# Edits to an antibody Fv against an ArsR family transcriptional regulator

The binder covered a surface of an ArsR family transcriptional regulator formed by helices, neighbouring strands and connecting loops, where hydrophobic side chains lay among charged ones. All structures and binding outcomes described here were computed, and none came from an assay.

Target sequence: MPIYEYRQVNMRDLIKVFKALSDENRLRILNLLLLRECCVCEVVQVLGISQTRVSRSLSQLYDAGLLDRRSEGLWNIYTLSSHLTDDYRNLIVKAVEQALSNNPIAVNDRKQLAQSKRLCPSAAGIKAAQFNPANSSCS

Starting Fv: VH: QVQLVQSGAEVKKPGASVKVSCKAFGYTFTDYGMHWVRQAPGQGLEWVGWINPTFGVTKYAQKFQGRVTMTRDTSISTAYMELSRLRSDDTAVYYCARTGAPFNKKTLAVWGQGTMVTVSS VL: DIQMTQSPSSVSASVGDRVTIACRASQDIRDKLNWYQQRPGKAPQLLIYAASKLQSGVPSRFSGSGSGTDFTLTINSLQPEDFATYYCQQDYSDPLTFGGGTKLEIK

The two are predicted to dock like this:
């Protein structure tokens, strides 16, 4: 790997990345996004914490340059940033992936994501425990 | 040297299935996503789907949902695409394509040589 | 699904010419657009990603511009090896979709 590509890293930006990753919930979110893109509701279902805390955590990862987001109808969809091609953040995210590979919480979270469902973000209806998602309508 | 080598051309009858392989060389297979793209003779490019080789997570274009299965064998660094219930309009060159970076899941930077699949009665 | 419309479908040009190929997305895709070159009988090759960033090893006569819905690939001082088909592709959302292609032929 050419060293010159990393010599121009802003120290403040590097600190922001490590601060964003210095939290259990944010590490768990990163672990999920390593599998596939997620909406806020899928992350809520897996982590079992409030939507407000999930949204804040996603914003912190986004502000650190680790995520992209887009709107798809009523959903905000988060992905790992597509602009990490020759960026030092690839190496950091790769280290997290390897460290969490056999972590019991991370393994269970990956299993729970496979069972999660994209839910309608109705004004009353976003809940961590959705029991009848097939009856939800988003239009 | 990074390279994707695909299995050889196939001739199939309508209703059959085909399984195309894509063997990766020169990089850590599980670090990058693998896409499948097809091109009918004289036509443009059409995305078929994607697999995450680490976890086996897949996503398929809607028109192929129910007919395509993407798998991989990490022990031999090989991705597979199986297309069932073939019809004549499935005749195409099928490409595997690797992403450009470990976490850039949608830019197709490395392509296999292509596998011609011909469906004729 | 995001439709990608390329124009023109083909163009004839001479070595040394400047050629411009347009790509339009059916919705705002920000800078999430890639350009590929496909020579006859070969697999596509990535030229440009993120609308304007040159892939490693691609000559500087290739450039990309645009954002939102309207994008342009420009080839300055066309060379014999540039006669190929060019495709745009959005990577904003799944499914990934390609433009219909622009065939660049020698005049």
């Amino acid at each position: 790997m050419p060293i010159y590509e990393y010599r121009q890293v802003n120290m403040r930006d590097l600190i922001k990345v490590f601060k964003a990753l210095s939290d259990e919930n944010r590490l768990r979110i990163l672990n999920l996004l390593l599998l596939r893109e997620c909406c806020v509701c899928e992350v809520v279902q897996v982590l079992g914490i409030s939507q407000t805390r999930v949204s804040r955590s996603l914003s912190q990862l986004y502000d650190a340059g680790l995520l992209d987001r887009r709107s798809e109808g009523l959903w905000n969809i988060y992905t790992l940033s597509s602009h990490l091609t020759d960026d030092y953040r690839n190496l950091i995210v790769k280290a997290v992936e390897q460290a969490l590979s056999n972590n019991p919480i991370a393994v269970n979270d990956r299993k729970q994501l496979a069972q999660s469902k994209r839910l309608c973000p109705s004004a009353a209806g976003i809940k961590a425990a959705q029991f009848n998602p097939a009856n939800s309508s988003c239009s | 040297q990074v390279q994707l080598v695909q299995s050889g051309a196939e001739v199939k009858k309508p209703g059959a299935s085909v399984k195309v392989s894509c063997k990766a060389f020169g990089y850590t297979f599980t670090d990058y996503g693998m896409h499948w793209v097809r091109q009918a003779p004289g036509q443009g490019l059409e995305w078929v789907g994607w697999i995450n080789p680490t976890f086996g997570v897949t996503k398929y274009a809607q028109k192929f949902q129910g007919r395509v299965t993407m798998t991989r064998d990490t022990s031999i660094s090989t991705a597979y695409m199986e297309l069932s219930r073939l019809r004549s309009d499935d005749t195409a060159v099928y490409y595997c394509a690797r992403t450009g970076a470990p976490f850039n899941k949608k830019t197709l930077a490395v392509w296999g040589q292509g596998t011609m699949v011909t469906v004729s009665s | 699904d995001i439709q990608m419309t390329q124009s023109p479908s083909s163009v004839s040009a001479s070595v040394g010419d400047r050629v411009t190929i347009a790509c339009r997305a059916s919705q705002d895709i920000r800078d999430k657009l890639n350009w590929y070159q496909q020579r006859p009988g070969k697999a596509p090759q990535l030229l440009i990603y993120a609308a304007s960033k040159l892939q490693s090893g691609v000559p500087s006569r290739f450039s990309g511009s645009g954002s939102g819905t309207d994008f342009t690939l420009t080839i300055n001082s066309l060379q014999p090896e540039d006669f190929a088909t060019y495709y745009c592709q959005q990577d904003y959302s799944d499914p990934l979709t390609f433009g219909g292609g622009t065939k660049l032929e020698i005049k």

Numbering is sequential along each chain and follows no antibody scheme. Binder residues are labelled heavy or light. Each design was built on, and compared with, the current lead, meaning the best design up to that point.

## Light Y49R

Light Y49R was expected to weaken binding severely. This framework tyrosine had no consistent target contact, yet with arginine the complex could not be modelled reliably. The contacts did not explain the loss, and the starting design remained the current lead.

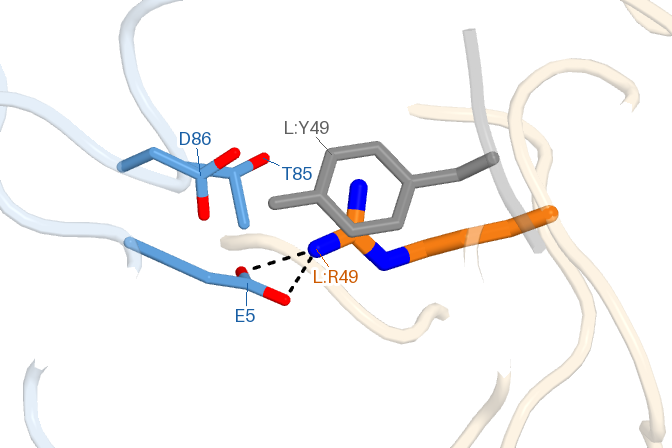
Light Y49R near target E5, T85 and D86, with the old side chain in gray, the new one in orange and target residues in blue. In every panel, a dashed line is a polar contact in that particular model; the text follows the consensus of the predictions, so the two can differ.

## Heavy F55Y

Following heavy F55Y, the binder was predicted to hold the target more tightly. In CDR-H2, the phenylalanine had rested against target L35 and R110. Tyrosine kept both contacts, reached target L34 and hydrogen-bonded to target E97. The gain probably came from retaining the ring while adding a hydroxyl at the polar edge of a hydrophobic patch. This design became the current lead.

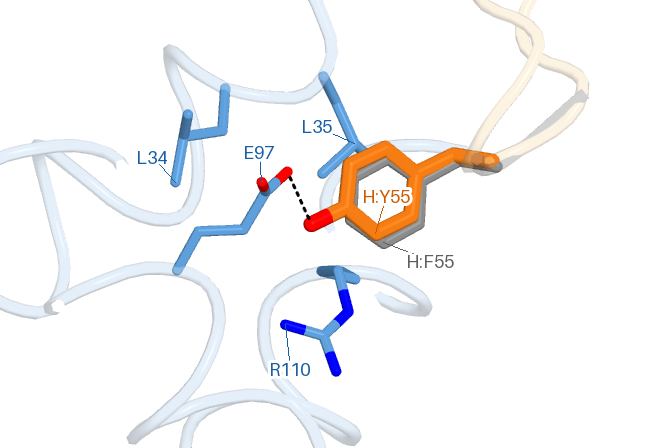
Heavy F55Y with target L34, L35, E97 and R110.

## Heavy F103T and light Y92H

The design combining heavy F103T and light Y92H showed a large loss of predicted affinity. Heavy F103, in CDR-H3, had nestled among target L34, L80, N90, V93 and K94, while light Y92, in CDR-L3, lay against target R70 and shared a backbone hydrogen bond with it. No reliable binding mode emerged after the edits. Threonine may have been too small and polar to replace the ring, but neither edit was tested alone, and both were dropped.

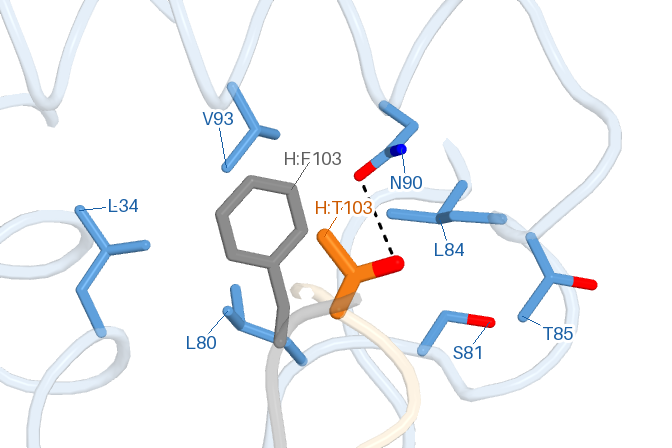
Heavy F103T with target residues including L34, L80, N90 and V93.

## Heavy F103L and heavy K105M

Introduced together, heavy F103L and K105M compromised the computed affinity. Leucine retained target L80, N90 and V93 but lost L34 and K94, and methionine gave up the lysine's contact with target S82. Heavy Y55 also lost its contacts with target L34 and E97. New contacts from light D31 to target H83, and from light Y49 to target T85 and D86, apparently did not compensate. This design could not apportion the loss, and neither edit was kept.

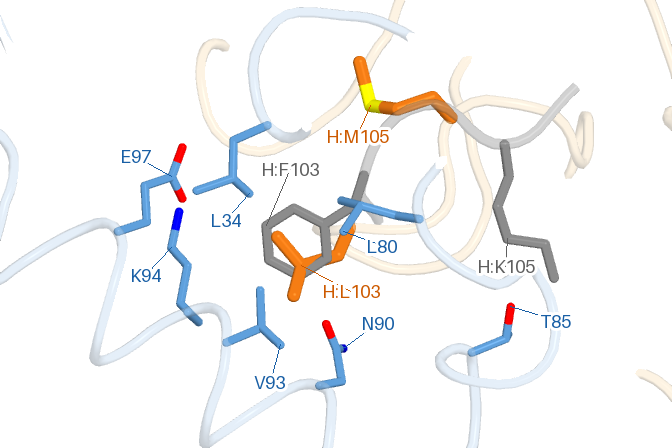
Heavy F103L and K105M with target residues including L34, L80, V93 and K94.

## Heavy A101L

According to the prediction, heavy A101L made the binder much worse at holding the target. The CDR-H3 alanine had sat against target T85, whereas leucine only grazed target S82. Light Y92 also lost its backbone hydrogen bond to target R70, and heavy K59 came near that like-charged arginine. The larger side chain may have fitted poorly and shifted the interface, and alanine was retained.

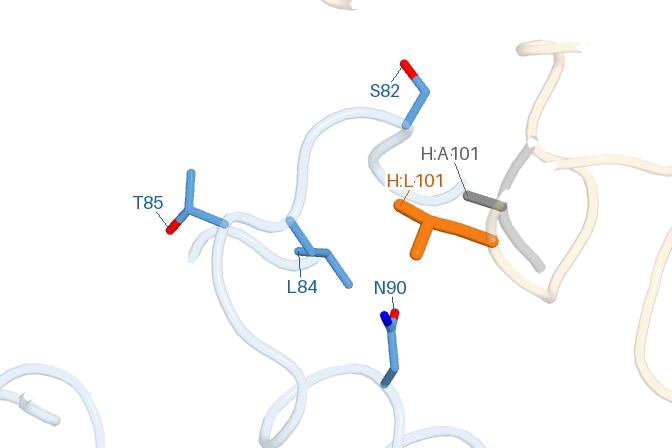
Heavy A101L with target S82, L84, T85 and N90.

## Heavy Y55I

Heavy Y55I was expected to weaken binding sharply. The tyrosine had engaged target L34, L35, R110 and E97, and with isoleucine the Fv could not be placed with confidence. A branched aliphatic group seemed a poor substitute for the flat ring, and the current lead stood.

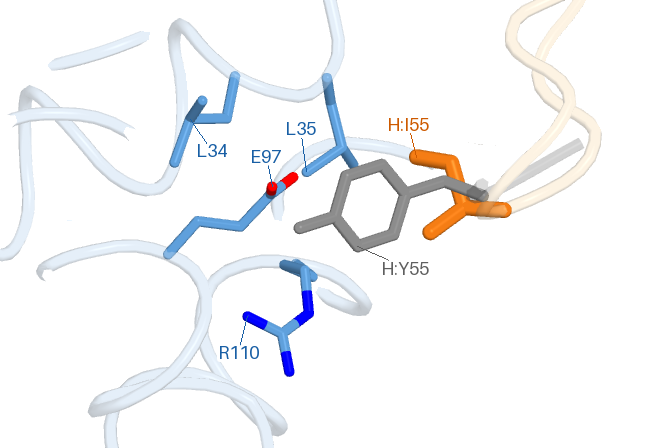
Heavy Y55I, laid onto the earlier design's pose, with target L34, L35, E97 and R110.

## Heavy Y55T and heavy A101Q

Following heavy Y55T and A101Q, the Fv was predicted to bind far less tightly. The edits replaced both the ring lying on target L34, L35 and R110 and the methyl group touching target T85, and yielded no dependable model of the complex. Either could have been responsible, since other single edits at both positions had been costly. Neither was kept.

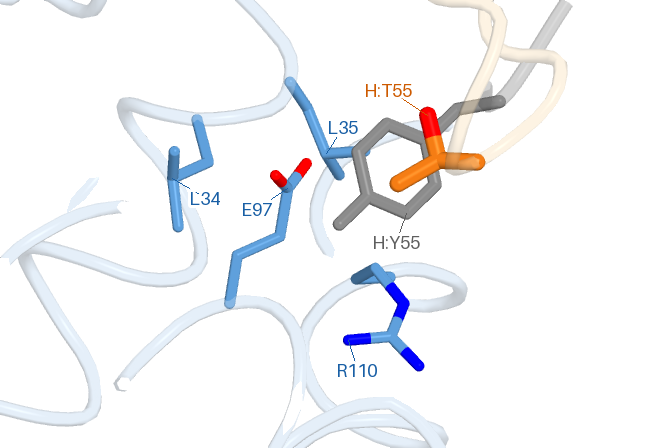
Heavy Y55T with target L34, L35, E97 and R110.

## Light Y92D

The light Y92D design lost predicted affinity. Although aspartate might in principle pair with target R70, it made only marginal contact, losing the tyrosine's packing and the backbone hydrogen bond. A side chain able to lie along the arginine appeared to matter more than opposite charge, and tyrosine stayed.

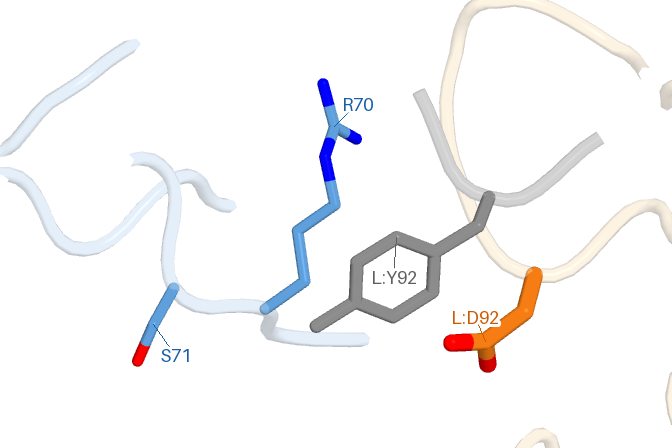
Light Y92D with target R70 and S71.

## Heavy V57Y and light Y92R

Introduced as a pair, heavy V57Y and light Y92R lowered the modelled affinity. Heavy Y57 touched target L35 and R36 as valine had, and light R92 preserved both interactions with target R70. The contacts therefore left the decline unexplained, although added bulk or the proximity of two arginines may have contributed. The pair was set aside.

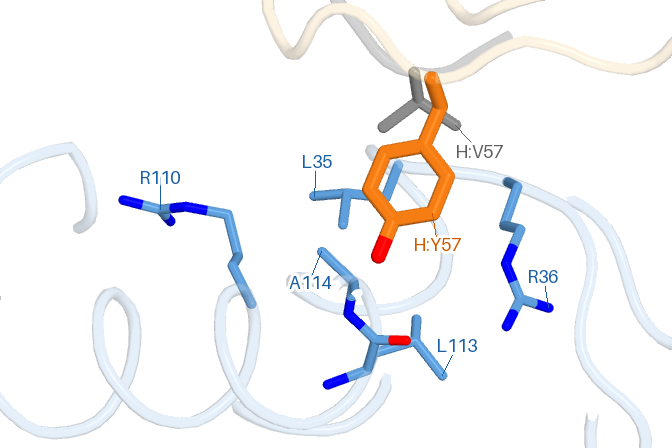
Heavy V57Y with target L35, R36, R110, L113 and A114.

## Heavy F103L

According to the prediction, heavy F103L alone made the binder worse at holding the target. Leucine kept target L80, N90 and V93 and added L84, but again lost L34 and K94. New hydrogen bonds joined heavy N104 to target S82 and T85, and light D31 to target H83. These apparently could not replace the wider reach of phenylalanine, which was retained.

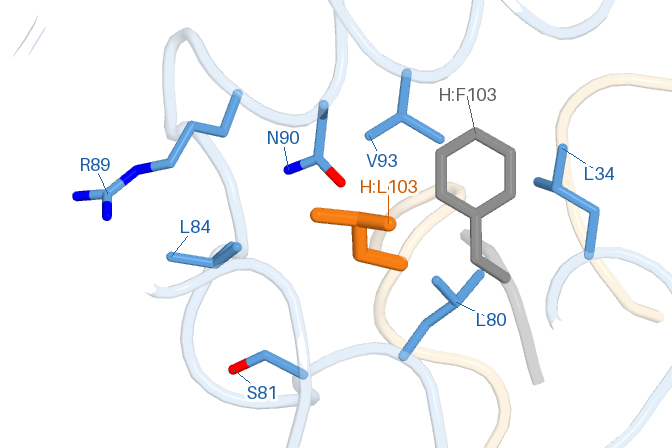
Heavy F103L with target residues including L34, L80, L84, N90 and V93.

## Heavy G100Y

Heavy G100Y was expected to weaken binding. The CDR-H3 glycine had scarcely reached target T85, and tyrosine settled against it. Heavy F103 gained target L84 and heavy K105 bonded to the backbone of target L34, but heavy Y55 lost its hydrogen bond to target E97. Accommodating the large ring may have cost more than the new contacts returned. The edit was dropped.

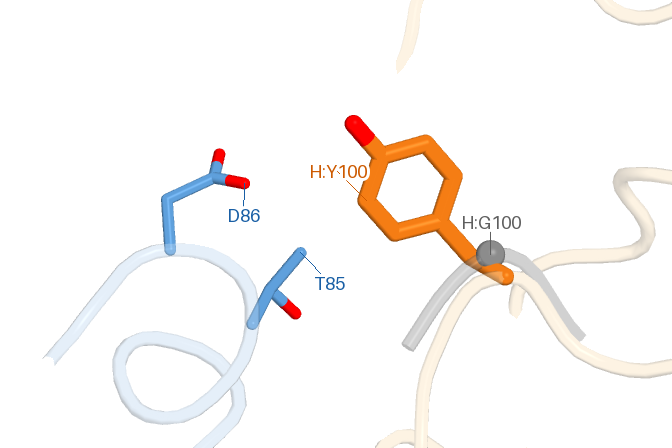
Heavy G100Y with target T85 and D86.

## Heavy K105L

Following heavy K105L, modelled binding was less tight. Leucine touched target S82 as lysine had, and heavy P102 and F103 gained contact with target N90 and E97, respectively. However, target E97 lost its hydrogen bond from heavy Y55 and now lay near the similarly charged heavy D31. The penalty thus seemed indirect, and lysine stayed.

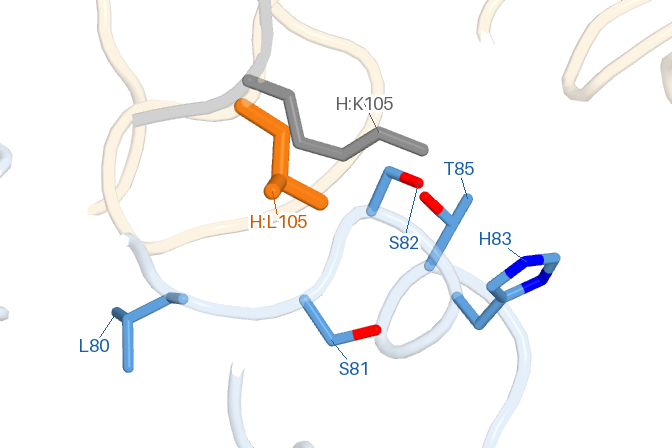
Heavy K105L with target L80, S81, S82, H83 and T85.

## Heavy T54K

The heavy T54K design gained predicted affinity. In CDR-H2, threonine had only brushed target E97, whereas the longer lysine lay against it and formed a salt bridge. That pairing apparently outweighed any repulsion from nearby target K94. The design, carrying heavy F55Y and T54K, became the current lead.

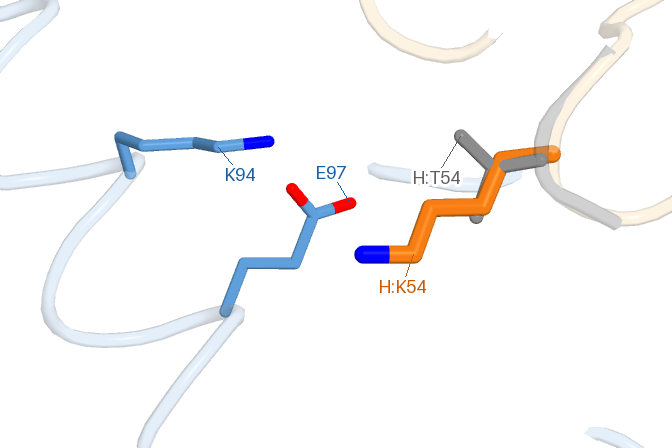
Heavy T54K with target K94 and E97.

## Light D94Y

Introduced into the current lead, light D94Y roughly conserved the computed affinity. In CDR-L3, tyrosine replaced a like-charge approach to target E37 with packing. Heavy A101 gained contact with target T85 and light K32 bonded to target S82, but heavy K59 lost its salt bridge to target E37 and light Y49 left target L84. These changes appeared to cancel, and the current lead stood.

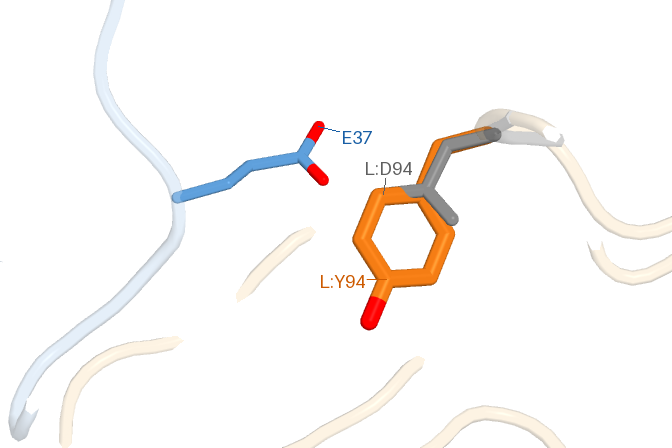
Light D94Y with target E37.

## Light S52D

According to the prediction, light S52D made the binder neither clearly better nor worse at holding the target. Neither serine nor aspartate made lasting target contact from this CDR-L2 position, which probably explained the parity. The edit was not adopted.

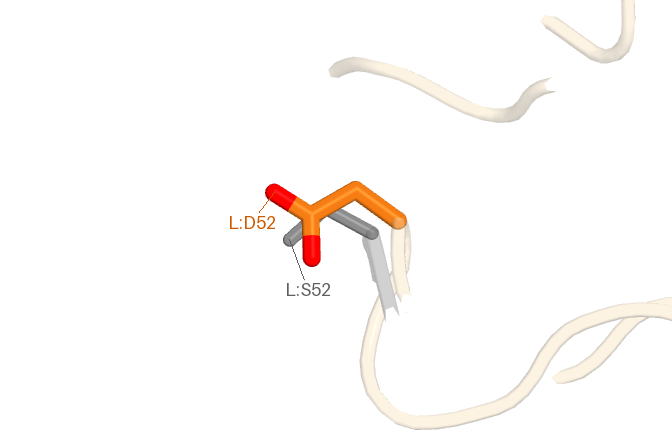
Light S52D, with no target residue close enough to be drawn.

## Heavy Y55M

Heavy Y55M was expected to weaken binding greatly. With methionine replacing the tyrosine that met target L34, L35, R110 and E97, no trustworthy complex was obtained. As with isoleucine, hydrophobicity without an aromatic ring appeared insufficient, and tyrosine was kept.

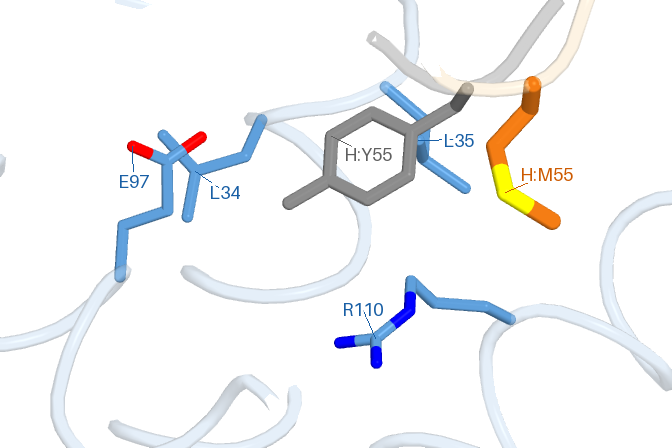
Heavy Y55M with target L34, L35, E97 and R110.

## Heavy G100I and light D94Y

Following heavy G100I and light D94Y, the Fv was predicted to bind more tightly. Isoleucine rested on target T85, where glycine had made no stable contact, and tyrosine again replaced the like charge beside target E37 with packing. Heavy A101 and N104 also engaged target T85, and heavy F103 reached target E97. In exchange, heavy W50 left target R36, heavy Y55 lost its hydrogen bond to target E97, and heavy K59 lost its salt bridge to target E37.

Because light D94Y alone had been neutral, the gain probably arose from heavy G100I or from the combination. Isoleucine may have fitted beside target T85 better than the bulkier tyrosine tried on an earlier lead. Both edits were carried forward.

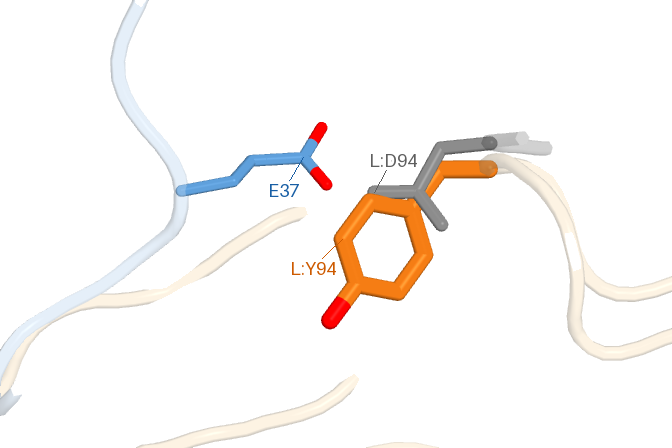
Light D94Y with target E37.

## Heavy T54K, F55Y and G100I with light D94Y

The last design was the best overall. Its interface was modelled with confidence, and its predicted binding was far better than that of the starting Fv.

Final Fv: VH: QVQLVQSGAEVKKPGASVKVSCKAFGYTFTDYGMHWVRQAPGQGLEWVGWINPKYGVTKYAQKFQGRVTMTRDTSISTAYMELSRLRSDDTAVYYCARTIAPFNKKTLAVWGQGTMVTVSS VL: DIQMTQSPSSVSASVGDRVTIACRASQDIRDKLNWYQQRPGKAPQLLIYAASKLQSGVPSRFSGSGSGTDFTLTINSLQPEDFATYYCQQDYSYPLTFGGGTKLEIK

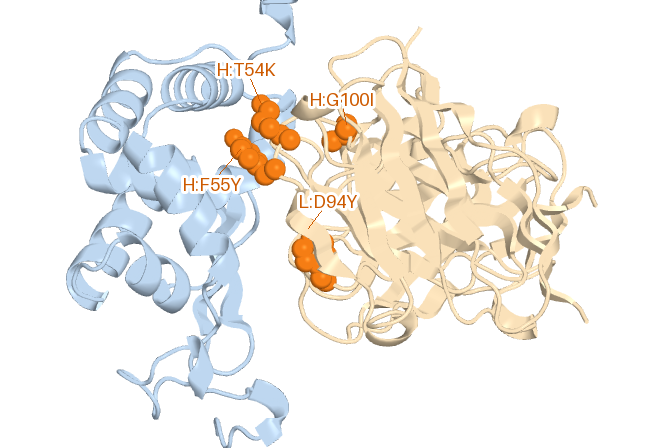
The whole final complex, with the target in pale blue, the binder in pale orange and side chains that differ from the start as orange spheres.

The predictions favored two aromatic anchors: heavy F103, spanning the target patch around L34, L80 and V93, and heavy Y55, on target L34, L35 and R110. Tyrosine outperformed phenylalanine at heavy 55, although its hydrogen bond did not persist in the final design. Around these anchors, they favored lysine at heavy 54 to pair with target E97, a small residue at heavy 101, tyrosine at light 92 along target R70, and isoleucine at heavy 100 on target T85 together with tyrosine at light 94. Salt bridges from heavy D31, heavy K106 and light K32 to target K94, E37 and D68, respectively, were present in both the starting and final models but were never probed.

The predictions disfavored removing either anchor ring, placing leucine at heavy 101 or 105 or tyrosine at heavy 100, introducing arginine at light 49, and trading the packing of light Y92 for a short acidic side chain.